The target was an anti-sigma-factor antagonist from Rhodospirillales.

Target sequence: MECTSQAIGGDLIFTLSGRMTFKDHKQFRNVLQDVSKNVYQRAIFDLNRLEFIDSFGVGMLLIVKDAAETRSKSVVLRKPQGQVEHMVQIAKLAKLFTVE

Starting nanobody, numbered sequentially along the chain: QVQLQESGGGLVQAGGSLRLSCAVSGITGPIDILYWYRQAPGKQRELVAIILSYGITGYADSAKGRFTISRDNTKNTVYLQMDNLKPEDTAVYYCNAYIDVEDYWGQGTQVTVSS

Computed backbone of the complex, before any changes:
Amino acid sequence: MECTSQAIGGDLIFTLSGRMTFKDHKQFRNVLQDVSKNVYQRAIFDLNRLEFIDSFGVGMLLIVKDAAETRSKSVVLRKPQGQVEHMVQIAKLAKLFTVE
Amino acid sequence: QVQLQESGGGLVQAGGSLRLSCAVSGITGPIDILYWYRQAPGKQRELVAIILSYGITGYADSAKGRFTISRDNTKNTVYLQMDNLKPEDTAVYYCNAYIDVEDYWGQGTQVTVSS
């Protein structure tokens, strides 16, 4: 998985690409640090280029959601495609996240 | 201060089972990620298993189907059930906790699997 971040206005935007699995646990810790330590209003996960996510990847997103919401921030999942969109539907993530 | 204490290691014959425990103390919040790592003599430390605060797990290929990671959040304890042990599983096993963006390590427990 590759992950880059950018702050634009009140949005902290994480752009994900490749495959999000348990092998990415160290990169995920960097995301968790950014969500926990930075100033923002919304954390946005841009999934447009993410090709694959498994249940571990979903679990990592849930941990980030909890960290952000503990700090009164919101989390948005943006533009899931293909298999990732299917996983978002199966795991019913629209009940937990704003999906755009 | 956060402390991790492993237990449950020992000597076991090939095909046998062991259950490792790691008690985490000195915390004031949730533990985001718990890991088991191992290090065999002359080798680099390698990941064995991960468990997230939501109970979702991940396993290295060498552990799949034989090892089960679990956690008891009321006791702040993580477990590693190791079944069908092989001599290749001989190593020092370490627990690692990621809490509030900081790493904490135990001292390790020796597992020795005889043929």
């Amino acid at each position: 998985m590759e992950c880059t971040s950018q702050a634009i206005g009140g949005d902290l935007i994480f752009t994900l690409s490749g495959r999000m699995t348990f092998k990415d646990h160290k990169q995920f810790r960097n995301v968790l640090q950014d969500v926990s330590k930075n100033v923002y209003q919304r954390a946005i996960f841009d999934l447009n280029r993410l090709e694959f996510i498994d249940s571990f990847g979903v679990g990592m997103l849930l941990i980030v959601k909890d960290a952000a919401e503990t700090r009164s921030k919101s989390v948005v999942l943006r533009k899931p495609q293909g298999q990732v969109e299917h996983m978002v539907q199966i795991a019913k993530l629209a009940k937990l996240f704003t999906v755009e | 201060q956060v402390q991790l204490q492993e237990s449950g290691g020992g000597l076991v014959q090939a095909g046998g089972s062991l259950r490792l425990s790691c008690a985490v103390s000195g915390i004031t919040g949730p533990i985001d990620i718990l890991y088991w790592y191992r290090q065999a003599p002359g080798k680099q430390r390698e990941l064995v298993a991960i468990i997230l605060s939501y109970g979702i797990t991940g396993y290295a290929d060498s552990a799949k189907g034989r090892f089960t990671i679990s956690r008891d959040n009321t006791k702040n304890t993580v477990y590693l059930q190791m079944d069908n042990l092989k001599p290749e599983d001989t190593a020092v096993y370490y627990c690692n906790a990621y809490i509030d963006v900081e790493d904490y390590w135990g001292q390790g427990t020796q597992v020795t699997v005889s043929s």

All structures and binding effects described here were predicted by computation, not measured.

The first mutant combined I50->L and L52->V in CDR2 of the starting template. I50 had packed against target F22, H25 and F56, and L52 against target F56, G59 and I63. Predicted binding was much weaker. L50 kept the same partners, while V52 traded G59 for M60. This largely hydrophobic patch may be sensitive to side-chain shape, though neither mutation could be blamed individually.

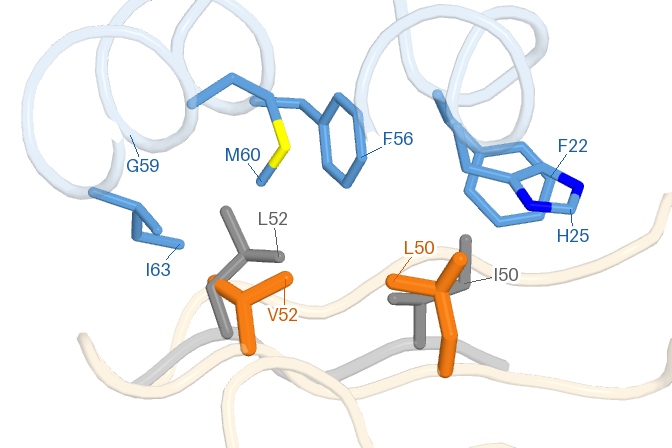
I50->L and L52->V near target F22, H25, F56 and I63, with old side chains gray, new ones orange and target residues blue. Here and below, any dashes link polar atoms that lie close in one sampled model; the text counts only contacts that most of the models share.

Y35->Q in CDR1 was paired with D103->Y in CDR3. Y35 had packed on and hydrogen-bonded to target H25, and D103 had formed a salt bridge with target R29. The predicted effect was strongly negative. No reliable pose emerged, so new contacts were unknown; removing the ring, the charge or both may have unsettled the interface.

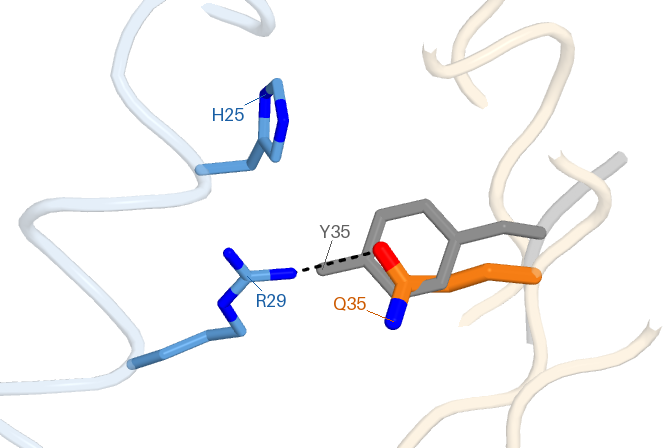
Y35->Q with target H25 and R29.

Y98->Q and V101->N both altered CDR3. Y98 had lain against target R29 and L32, hydrogen-bonding to the R29 backbone, and V101 had touched target L32 and Q33. Predicted binding became much weaker. Q98 hydrogen-bonded to R29 and N101 met target Q33 and S36, but both left L32, and binder Y35 lost target H25. Polar amides were probably poor cover for the leucine.

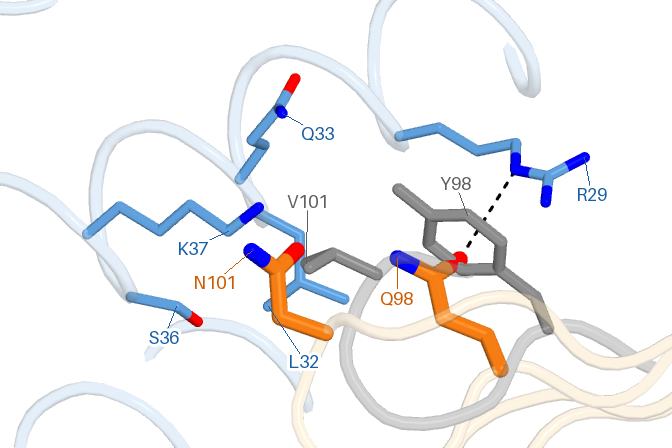
Y98->Q and V101->N near target R29, L32, Q33 and S36.

Y35->G with Y98->K replaced the tyrosines that had rested on target H25 and on target R29 and L32, respectively. This pair had a large negative predicted effect. The complex could not be modelled with confidence. Glycine offers no side chain for packing, and lysine might be repelled by R29.

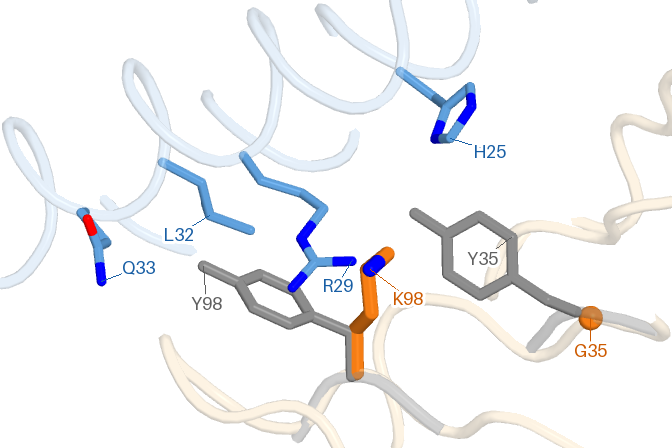
Y35->G and Y98->K, laid onto the earlier design's pose, near target H25, R29 and L32.

I33->F in CDR1 came with S53->V in CDR2. I33 had packed on target R29, while S53 had only grazed target I63. Predicted binding was stronger, and this mutant became the template. F33 reached target H25, L32, M60 and I63, V53 packed on I63, and binder Y54 gained a hydrogen bond to the backbone of target L62. The ring plausibly filled a hydrophobic space between target helices, although its share could not be separated from the valine's.

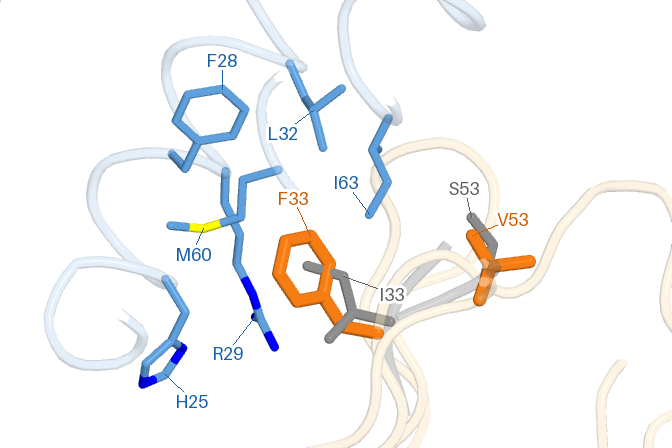
I33->F and S53->V among target H25, L32, M60 and I63.

D100->N removed a CDR3 charge that had made only glancing contact with target R71. Predicted binding was essentially unchanged, and the template was kept. N100 was just as peripheral, suggesting that the charge mattered little in this template.

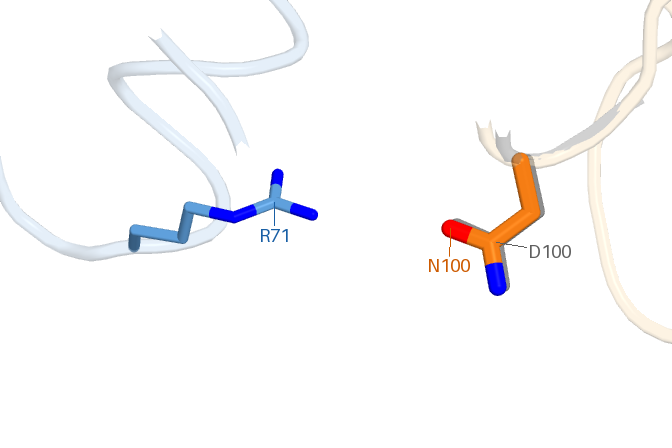
D100->N beside target R71.

In the Y59->M and D103->F mutant, the CDR2 tyrosine had brushed target F22 and the aspartate had paired with target R29. The predicted effect was strongly negative. As with the earlier aromatic replacement of D103, there was no dependable pose. The missing salt bridge was a plausible shared cause, but each mutant carried another mutation.

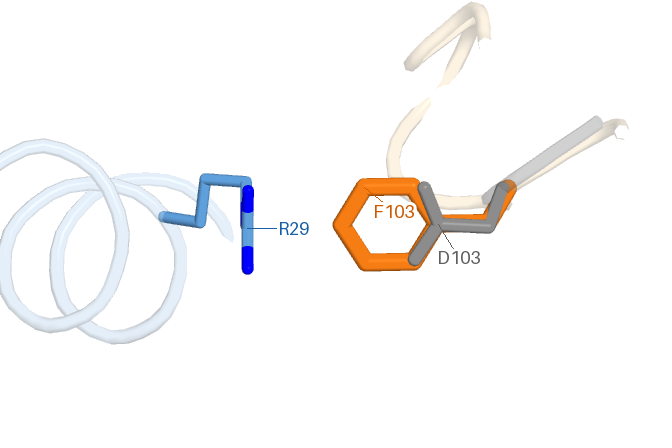
D103->F beside target R29.

V101->N was then tried alone, replacing the valine that touched target L32 and Q33. Predicted binding was weaker. N101 kept Q33 but lost L32, suggesting that nonpolar contact with the leucine was useful.

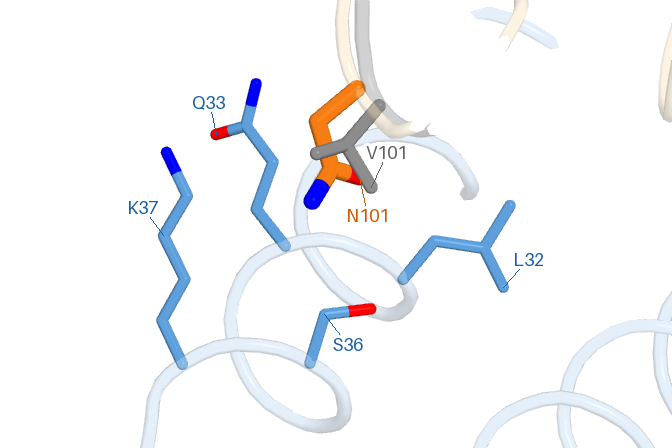
V101->N near target L32 and Q33.

Y54->P and Y59->N changed CDR2. Y54 had packed on target L62 and I63 and hydrogen-bonded to target D66 and the L62 backbone; Y59 had scarcely reached target F22. The predicted effect was about neutral, so the template stood. P54 made no lasting contact, N59 remained marginal, and binder V53 and I56 lost target I63 and S55, respectively. Despite its contacts, Y54 appeared dispensable, unless N59 compensated.

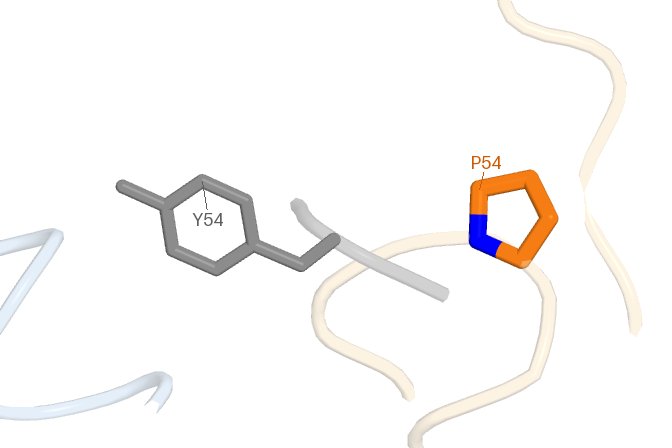
Y54->P, with the old binder laid onto the new pose and no target residue close enough to draw.

L52->I changed the branching of the side chain lying on target F56, G59 and I63. The predicted effect was positive, and the mutation entered the template. I52 kept the same partners, while binder F33 and Y54 lost I63 and Y54 lost its backbone hydrogen bond. The contacts did not explain the gain, though isoleucine may simply have fitted more snugly.

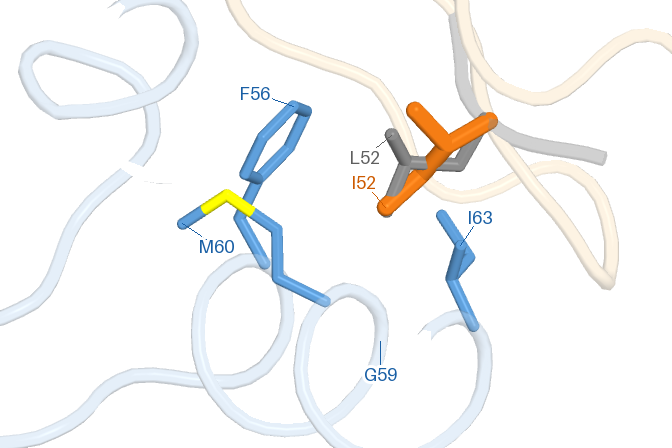
L52->I against target F56, G59 and I63.

G29->S in CDR1 and G55->N in CDR2 replaced glycines that had no persistent contact with the target. Predicted binding grew stronger, and both were carried forward. Neither new residue engaged the target, and binder V53 lost target I63. The contacts offered no explanation; less flexible loops were one possibility.

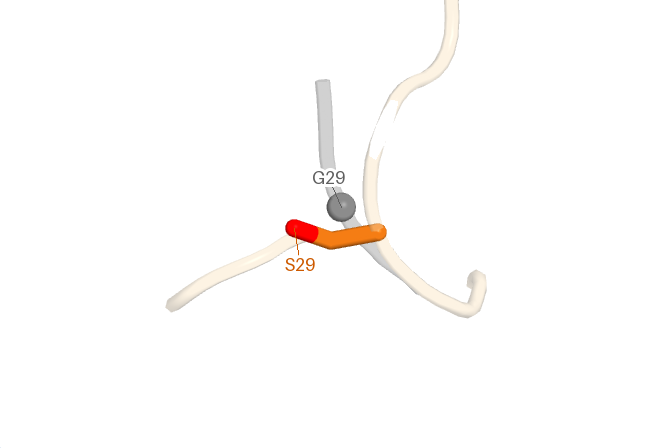
G29->S, with no target residue near enough to draw.

V101->Y put a large ring where valine had touched target L32 and Q33. This gave weaker predicted binding. Y101 packed on target L32 and S36, but binder Y98 lost L32, binder F33 lost target F56, and binder D100 lost a salt bridge it had by then formed with target R71. Together with the asparagine result, this suggested a site suited to a small nonpolar residue.

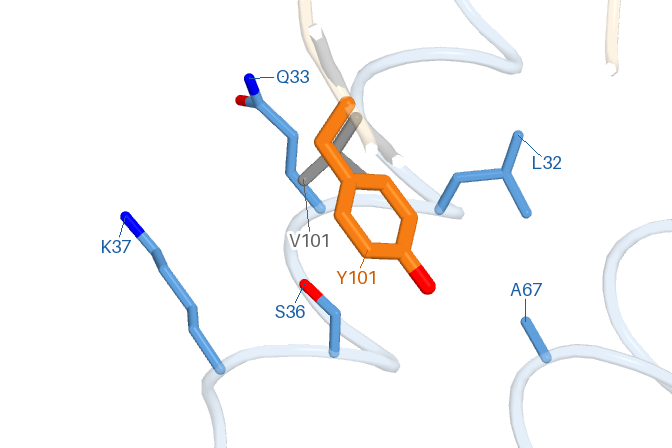
V101->Y near target L32, Q33 and S36.

Y59->I was combined with Y98->D. Y59 had been at the fringe of target F22, and Y98 had packed on target R29 and L32. Predicted binding was far weaker. I59 stayed marginal, while D98 formed a salt bridge with R29 but left L32. Binder F33 also lost target H25 and F56, and binder N96 lost its hydrogen bond to R29. An extra charge pair apparently could not replace the ring's packing, though I59 may have contributed.

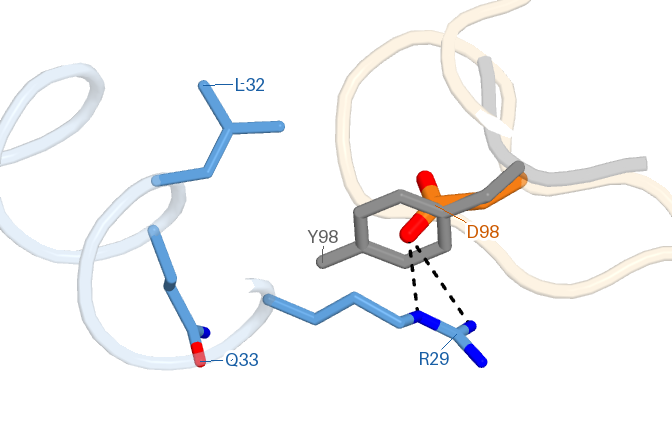
Y98->D near target R29 and L32.

I50->F enlarged the residue nestled against target F22, H25 and F56. On its own it had a strongly negative predicted effect. F50 retained F22 and F56, but both it and binder F33 lost H25. The ring probably crowded the site; given the earlier leucine mutant, isoleucine's particular shape may have mattered too.

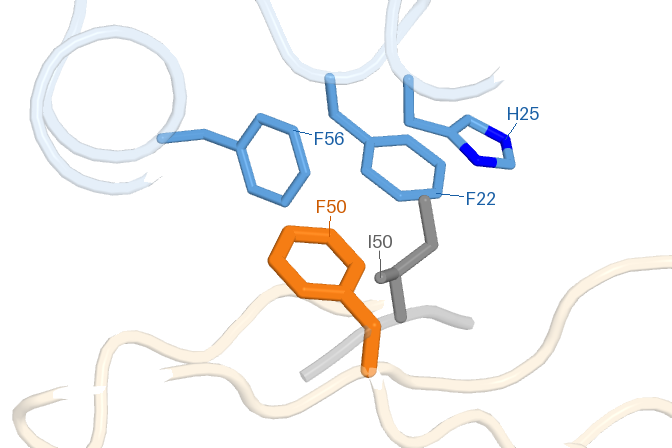
I50->F with target F22, H25 and F56.

T57->I in CDR2 accompanied N96->E in CDR3. T57 had skimmed target F56, and N96 had hydrogen-bonded to target R29. Predicted binding hardly changed, and neither mutation was adopted. I57 remained peripheral, and E96 formed a salt bridge with R29. Since binder D103 already paired with that arginine, another acid may have had little to add.

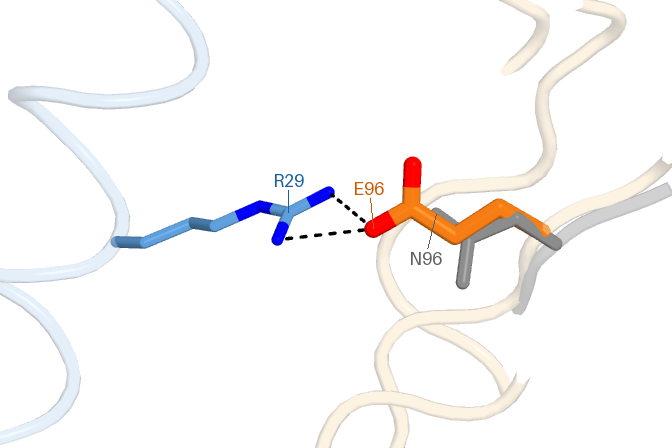
N96->E beside target R29.

Y35->P and Y98->M again replaced the two tyrosines. In this template Y35 had packed on and hydrogen-bonded to target H25 and R29, and Y98 had covered target R29 and L32. The result was much weaker predicted binding. M98 kept both partners, but P35 left H25 and only brushed R29, and binder F33 lost target F56. Losing Y35's ring and hydroxyl was a likely cause, though proline might also have distorted the backbone and methionine was not tested alone.

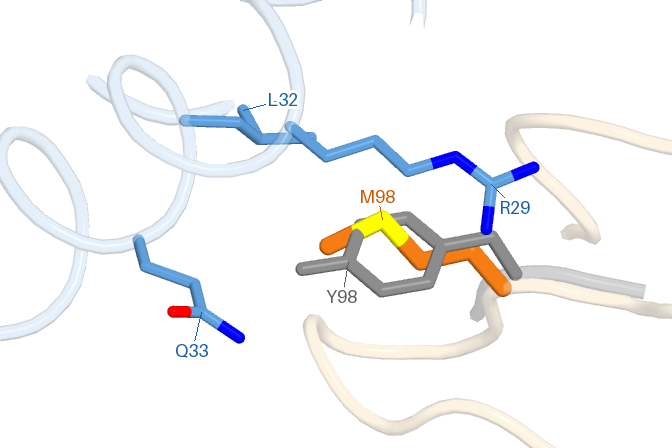
Y98->M near target R29 and L32.

The best design carried G29->S, I33->F, L52->I, S53->V and G55->N. Its interface was modelled with confidence, and its predicted binding was much stronger than the starting nanobody's.

Final sequence: QVQLQESGGGLVQAGGSLRLSCAVSGITSPIDFLYWYRQAPGKQRELVAIIIVYNITGYADSAKGRFTISRDNTKNTVYLQMDNLKPEDTAVYYCNAYIDVEDYWGQGTQVTVSS

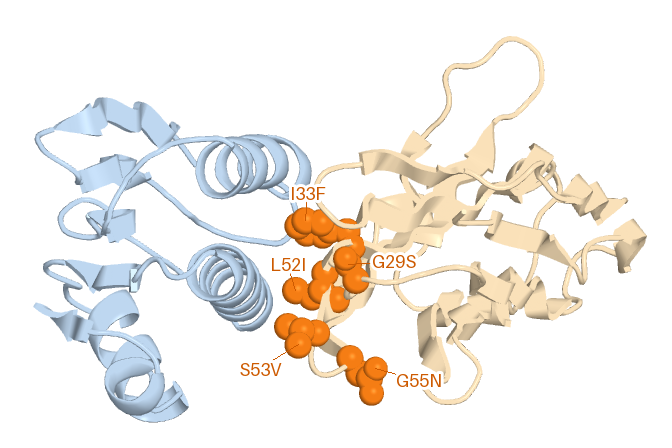
The whole final complex, with the target pale blue, the binder pale orange and side chains that differ from the start as orange spheres.

Overall, the predictions favored closely fitted hydrophobic cover of the target's helical face. On the binder, that meant isoleucine at 50 against target F22, H25 and F56, isoleucine at 52 against target F56, G59 and I63, and a small nonpolar valine at 101 against target L32. Binder F33, on target H25, F56 and M60, was favored together with V53, as was the noncontacting pair S29 and N55.

Around target R29, the predictions favored keeping binder Y35, which also held target H25, binder Y98, which also covered target L32, and the acidic binder D103. Every mutant that replaced one of these had much weaker predicted binding, although always with a second mutation present. Binder positions 54, 57, 59, 96 and 100 each tolerated a substitution. The changes to avoid were bulky rings at binder 50 or 101, a polar amide at 101, and giving up tyrosine packing for extra polar contacts with target R29.